# Fitting an antibody to a charged, helical site on a DUF4158 protein

How can a binder grip a surface where acids, bases and greasy side chains lie side by side? It must satisfy the polar groups it strips of water while fitting closely against the nonpolar ones. Here an antibody Fv faces that problem on a DUF4158 domain-containing protein from Enterobacterales. All structures, and all verdicts on binding, come from computation rather than measurement.

Target: MLALPEDELTLTRMTYFSEQDVALINAYRKSENKMGFAVLLFCLRSIGFIPDINSPHPVSLLKSIASRLNLSDEFWQDYALGRDTTWREHLTELYRYINLRTFTKQIQQDCIGHLIPLATRTDKGILLAEELLDYFQQNCIIISGMEVLDRTCAEAMASGDKQVFTALNTQLTPKHKTALDSLLSSPNNQLTG

Starting antibody: VH: EVQLQESGPGLVQPSQSLSITCTVSGFSLTDYGVHWVRQSPGKGLEWLGVIFSSGSEDYNAAFISRLSISKDNSKSQVFFKMNSLQTNDTAIYFCVRIGYGAEDGTYWGQGTLVTVSA VL: DVLMTQTPLSLPVSLGDQASISCRSSQTDFFIDPNLFLEWYLQKPGQSPKLLIYKASNRYSGVPDRFSGSGSGTDFTLKISRVEAADLGVYYCFQGDPILPTFGGGTKLEIK

Here is the predicted structure of the unmutated complex.
């Protein structure tokens, strides 16, 4: 599980929306749909995950997004309690808008091939996971959750005769935050996260 | 009750344009997107494109150069226009509210037959 | 590029028989659980398709319990435990994947 930055200045940079983003968000009539769509856009583009609509989200993130759009952060709860069809349609539109690539067998093989050189040089699964997350962001690849990361790193380790990456979710803290911050400090980081 | 109904010309000459209007009821176009699907003997069911509740559009790559979809939310109407028709575009054209596997389900219009012949 | 292959293309039965229709996806690795988007439709002559099954195994409202869907991953099956005359027509699977919605080629259920 990725940890979000605690620094409000960095969080404000992460929740930037372009004029095109705002125009698309504001095309929705209901405030809960504006808020929900914006949260999904942030998660897909800046974090690289499809959010679990029912999982808690940090209040600071919701407040930052809501403030930028002049909305109440409480609209996220209304969105999360809404129709499943609505959430699915918004996800479909966002795939088109940000041109995300889904994780296919071919992309998995490409990821494994990318990781094998590193897997032969290190016994630390966290380094593989960080490299794979950077690869996803650079290539606009979305994943359903950390299990995709774990599985792909494990296959790369097996191919490279390296250690199994079994503790990734609990160890992505300071290094991942730092890498995410550096990506957010350049103009291109908004497209990949 | 959710309903979609297509109306179109029936017969179109080759190289001409096709225009179909989908009139919906029982739901708002500001809440749901509307998809277009056609059915022909040679290719079965083909997804053609969508206009989302936001007004954004997406198209099957094979049709993007000659297909446009628009809507009027206040009239509950979606407009389908396809240019440069040929005889292999003869099909039944449907507007569809796709549920994406959700419990709400998917609702089809009755379809309108379009025949392309000289 | 996802292809949905249905087999058989034609399925002749006697009334009262069990019928089984297969649908296979060309997608071999899963990012989103394909069961979340898999639907089955029945289209009778002169009518639009009607939803039978959503999320691979859930019967839509009003669909008799003799219809059941099963499967996961790339392989899905629709079963009709006792075919009635009202069940005749063309059956389609549909993967409503957010990226590219894709229909199967259809299976015609008909009397021997």

Numbering is sequential along each chain. H: and L: mark heavy- and light-chain residues, and unprefixed residues belong to the target. Each variant is built on and compared with the baseline, the best design so far.

## 1. H:Gly33 to Lys, H:Ser53 to Asn, H:Tyr100 to Phe

This combination is predicted to be severely damaging. In the baseline, H:Gly33 hydrogen-bonds to Glu89 through its backbone, H:Ser53 grazes Tyr28 and Glu89, and H:Tyr100 lies against Arg88, Glu89 and Thr92. Lysine may crowd the space glycine leaves, but the variant has no reliable pose to check.

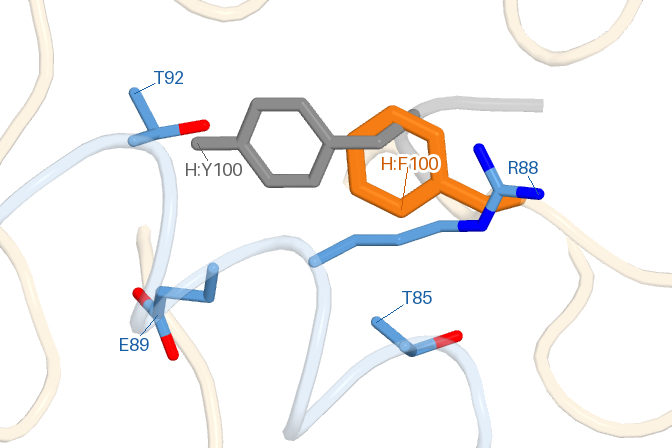
H:Tyr100 to Phe, overlaid on the baseline pose near Thr85, Arg88, Glu89 and Thr92, with the old side chain gray, the new one orange and the target blue. Only one of the repeated predictions is pictured each time, with dashes for its possible hydrogen bonds; the description keeps to bonds found in a majority of the models.

## 2. H:Tyr32 to Phe, H:Ser54 to His, H:Asp58 to Ile, L:Pro98 to Ser

Together these are expected to hurt. They remove the hydroxyls through which H:Tyr32 can bond to Arg83 and H:Ser54 to Glu93, and replace residues resting on Arg96 (H:Asp58) and on Thr92 and Tyr95 (L:Pro98). The new pose is uncertain, and blame cannot be divided.

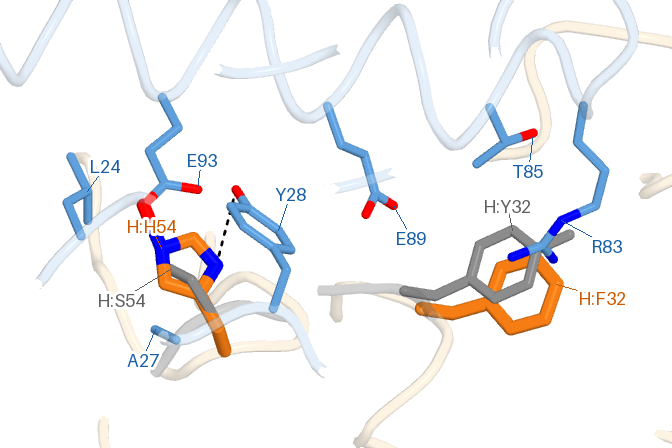
H:Ser54 to His and H:Tyr32 to Phe, with Tyr28, Arg83, Thr85 and Glu93.

## 3. L:Pro101 to Arg

The substitution is expected to enhance affinity. This CDR-L3 proline has no steady contact, and arginine only brushes Thr92. However, the pose shifts: L:Phe31 trades Ile50 for Leu44, L:Ile32 reaches Leu91, and L:Phe37 meets Thr92. The benefit probably comes from this reseating, and the variant becomes the baseline.

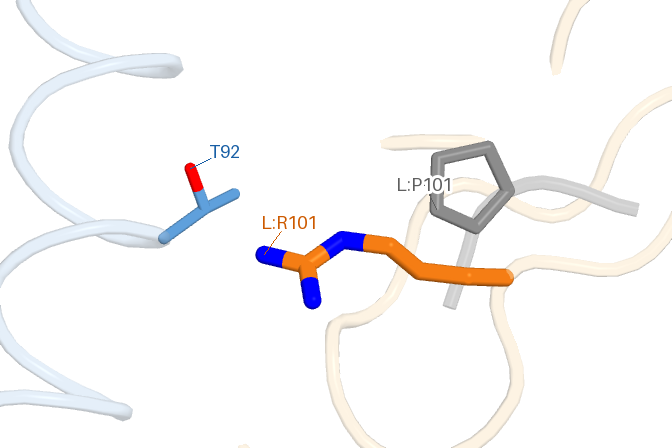
L:Pro101 to Arg beside Thr92.

## 4. H:Ser53 to Glu

Glutamate is predicted to be tolerated, with no clear gain. It keeps this CDR-H2 position against Tyr28 and adds a hydrogen bond to His90. The cost of desolvating a carboxylate may cancel that bond. The baseline stands.

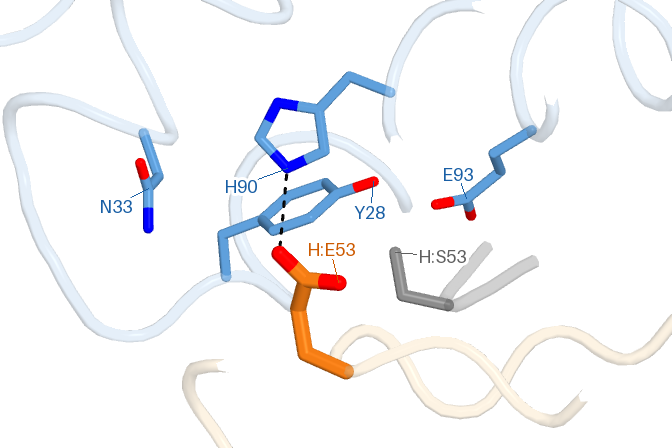
H:Ser53 to Glu among Tyr28, Asn33, His90 and Glu93.

## 5. H:Phe52 to His, H:Ser53 to Glu, H:Gly101 to Asn

These are expected to reduce affinity sharply, and no dependable pose emerges. Since H:Glu53 is tolerated alone, suspicion falls on the others. Histidine replaces a nonpolar ring covering Glu89, Thr92 and Glu93, while asparagine adds bulk to CDR-H3 near Arg88.

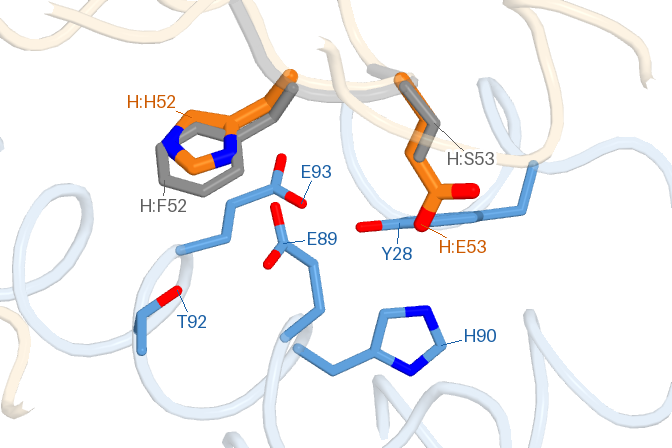
H:Phe52 to His and H:Ser53 to Glu, overlaid on the baseline pose near Tyr28, Glu89, His90, Thr92 and Glu93.

## 6. L:Phe31 to Glu

This single change is predicted to be highly damaging. The CDR-L1 ring nestles among Leu44, Leu91 and Tyr95, where a carboxylate would lose water without finding a countercharge. That likely explains why the variant cannot be placed with confidence.

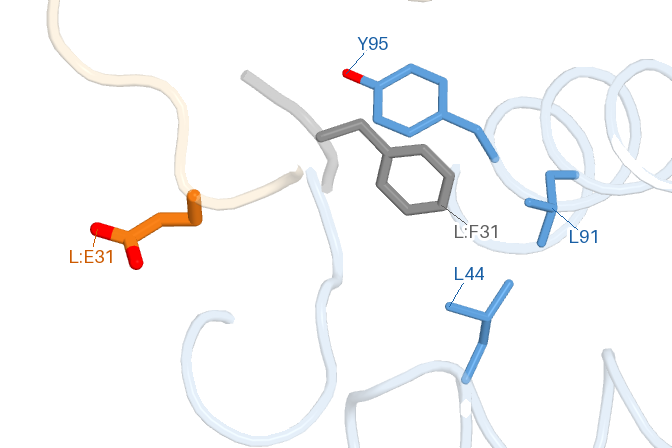
L:Phe31 to Glu, overlaid on the baseline pose against Leu44, Leu91 and Tyr95.

## 7. H:Phe52 to His, H:Tyr100 to Ser, L:Phe31 to Leu

The trio is expected to hurt badly. It shrinks or replaces rings that cover the helix from Arg88 to Tyr95, and the binding geometry becomes unclear. Leucine keeps L:31 nonpolar, but its own effect is hidden by the other substitutions.

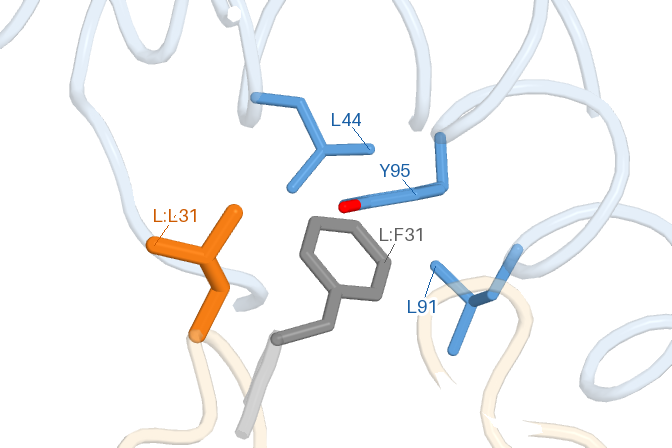
L:Phe31 to Leu, overlaid on the baseline pose against Leu44, Leu91 and Tyr95.

## 8. L:Phe31 to Val

Valine is expected to reduce affinity. It gives up Leu44, Leu91 and Tyr95 and merely skims Thr102. L:Ile32 and L:Phe37 also lose their hold on Leu91 and Thr92, despite heavy-chain gains at Arg83. The patch seems to need size as well as hydrophobicity.

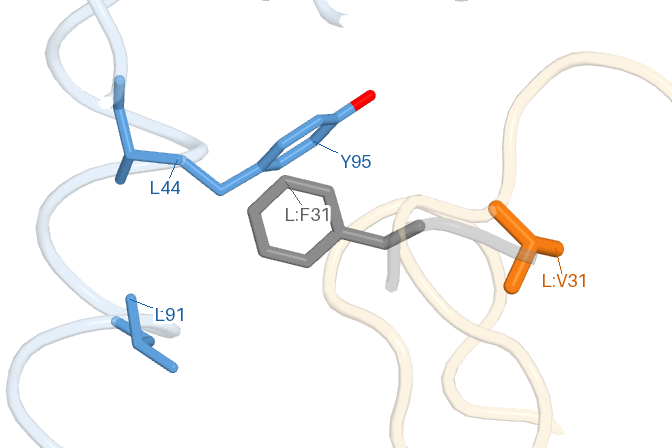
L:Phe31 to Val, with Leu44, Leu91 and Tyr95.

## 9. H:Asp31 to Gln, H:Tyr100 to His, L:Pro98 to Asp

Heavy damage is predicted for this set. It neutralizes an acid near Arg29 and Lys30, shortens the ring on Arg88 and Glu89, and puts a charge where proline meets Thr92 and Tyr95. Any of these could contribute, and no trustworthy pose separates them.

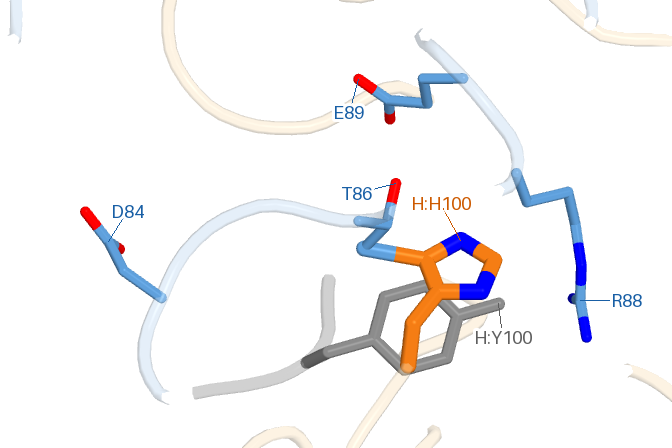
H:Tyr100 to His near Asp84, Thr86, Arg88 and Glu89.

## 10. L:Leu36 to Met

The swap is predicted to be tolerated, leaving the baseline in place. Flexible methionine keeps Arg88 and also reaches Trp87 from CDR-L1. Heavy-chain gains at Lys30 and Arg83 may be offset as H:Tyr100 leaves Glu89 and L:Ile32 leaves Leu91.

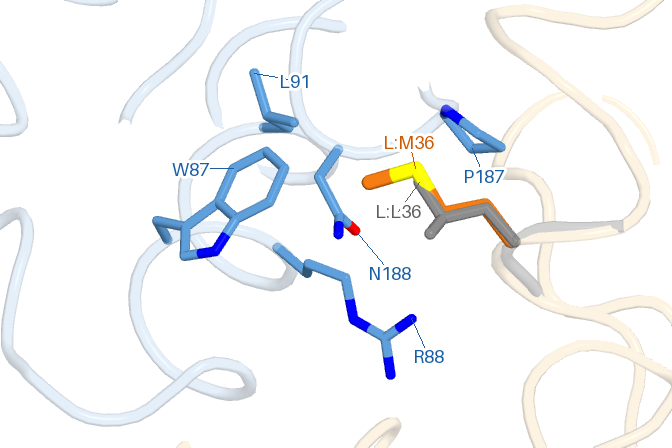
L:Leu36 to Met near Trp87, Arg88 and Leu91, with the old binder laid onto the new pose.

## 11. H:Asp31 to Trp

Tryptophan is expected to hurt greatly. The CDR-H1 aspartate only lightly touches Arg29, Lys30, Asn33 and Thr86, yet its replacement leaves the pose unresolved. A bulky, uncharged indole presumably suits this basic edge poorly.

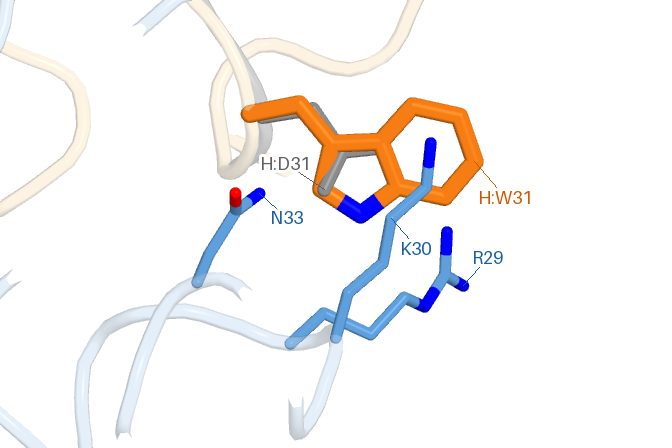
H:Asp31 to Trp, overlaid on the baseline pose near Arg29, Lys30 and Asn33.

## 12. H:Gly101 to Ser, L:Leu36 to Glu, L:Tyr60 to Ala

The combination is predicted to be damaging. L:Glu36 forms a salt bridge with Arg88 and H:Ser101 meets Asp84, while L:60 has no steady contact either way. Meanwhile H:Tyr100 loses its backbone bond to Arg88 and its packing on Glu89. A new salt bridge does not guarantee a net gain.

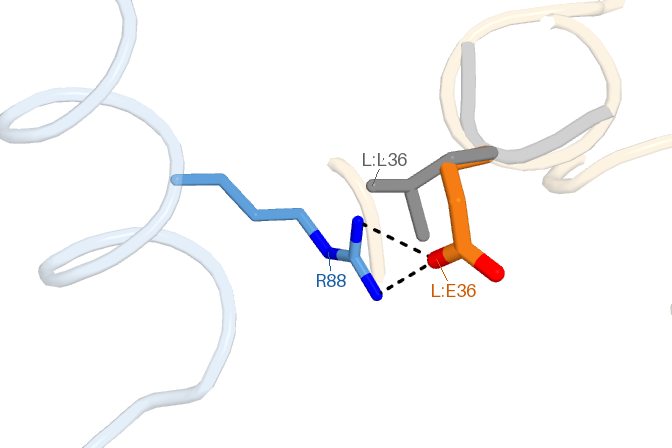
L:Leu36 to Glu beside Arg88, with the old binder laid onto the new pose.

## 13. H:Ile98 to Leu, H:Gly105 to Lys, L:Arg101 to Gln

These are expected to help, and they form the new baseline. H:Ile98 only grazes Glu89, whereas H:Leu98 makes a backbone hydrogen bond to Arg83, which H:Tyr32 and H:Asp104 now also lean on. H:Lys105 has no steady contact, and L:Gln101 still brushes Thr92. CDR-H3 may be settling around Arg83, although H:Tyr100 loses contacts and no substitution can take sole credit.

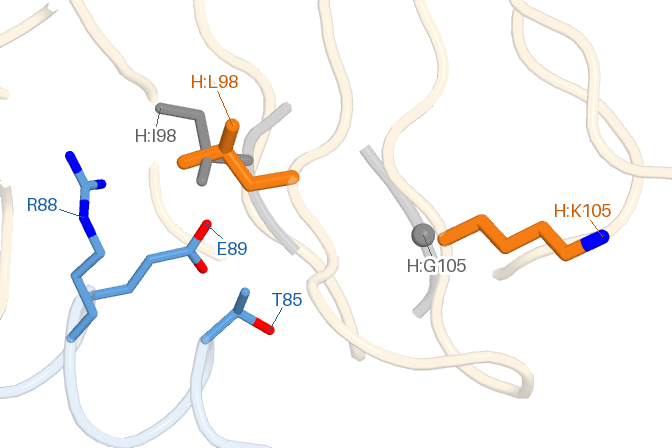
H:Ile98 to Leu and H:Gly105 to Lys, with Thr85, Arg88 and Glu89.

## 14. H:Asp58 to Leu, H:Leu98 to Ile, L:Leu36 to Ile, L:Gly96 to Asp

This set is expected to reduce affinity. H:58 loses a salt bridge to Arg96, H:98 its backbone bond to Arg83, and H:His35 its bond to Glu89. L:Ile36 gains Trp87 and Arg88, apparently too little compensation, and L:Asp96 finds no steady partner.

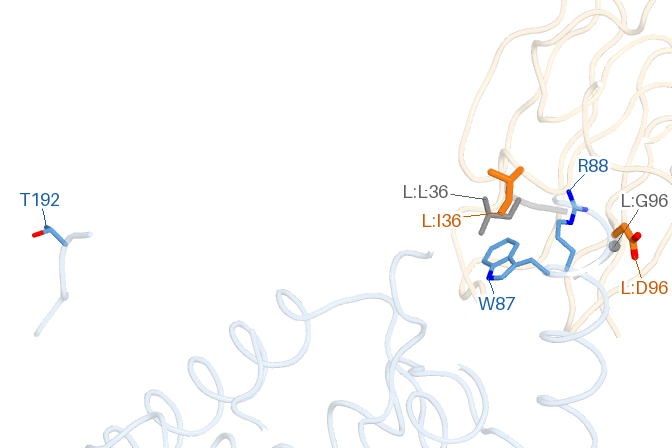
L:Leu36 to Ile and L:Gly96 to Asp near Trp87 and Arg88.

## 15. H:Ser53 to Glu, H:Ser54 to Thr, L:Phe37 to Tyr, L:Gln101 to Arg

The group is predicted to be advantageous and is kept. H:Glu53 bonds to His90, though it sits near like-charged Glu89. H:Thr54 retains the bond to Glu93 and adds packing on Ala27. L:Tyr37 hydrogen-bonds to Asp84 and extends from Arg88 onto Trp87, while L:Arg101 bonds to Thr92.

The pose shifts, bringing the H:Gly99 backbone to Thr85 and Arg88 but breaking the salt bridge between L:Lys55 and Asp84. The credit belongs to the group as a whole.

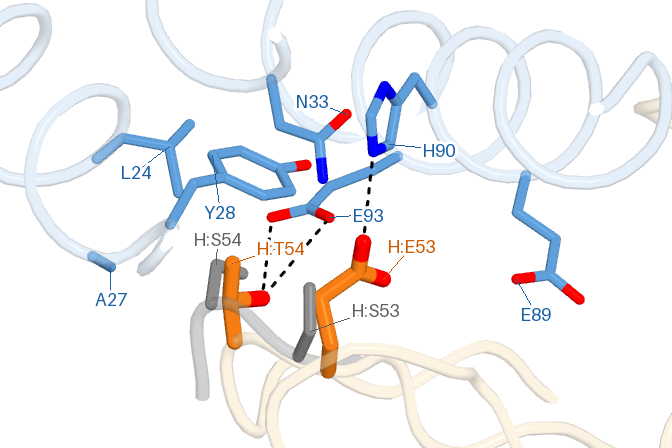
H:Ser54 to Thr and H:Ser53 to Glu, with Ala27, Tyr28, Glu89, His90 and Glu93.

## The resulting design

Variant 15 is the overall best, predicted to bind far better than the start, with moderate confidence in its interface. It carries H:Glu53, H:Thr54, H:Leu98, H:Lys105, L:Tyr37 and L:Arg101.

Final antibody: VH: EVQLQESGPGLVQPSQSLSITCTVSGFSLTDYGVHWVRQSPGKGLEWLGVIFETGSEDYNAAFISRLSISKDNSKSQVFFKMNSLQTNDTAIYFCVRLGYGAEDKTYWGQGTLVTVSA VL: DVLMTQTPLSLPVSLGDQASISCRSSQTDFFIDPNLYLEWYLQKPGQSPKLLIYKASNRYSGVPDRFSGSGSGTDFTLKISRVEAADLGVYYCFQGDPILRTFGGGTKLEIK

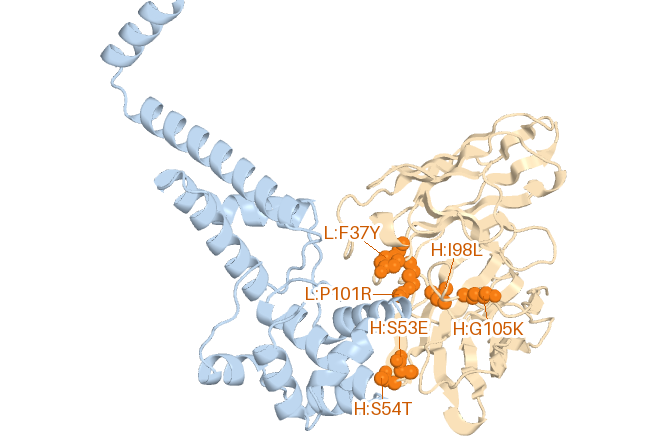
The final complex, with the target pale blue, the binder pale orange and side chains that differ from the start as orange spheres.

## What this target wants

The predictions most clearly favor a large aromatic at L:31, which ends up against Ile50, Leu91, Tyr95, Leu100 and Ile142. They also favor keeping the acid at H:31 beside Arg29 and Lys30, and replacing proline at L:101 with a long polar side chain such as arginine.

Combined substitutions give weaker support for rings at H:52 and H:100, leucine at H:98 near Arg83, and an acid at H:58 near Arg96. They similarly suggest small hydroxyl side chains at H:54 for Glu93 and tyrosine at L:37 for Asp84.

The models argue against charging or shrinking L:31, putting a bulky ring at H:31, and trusting one new polar bond without checking what the rest of the interface loses.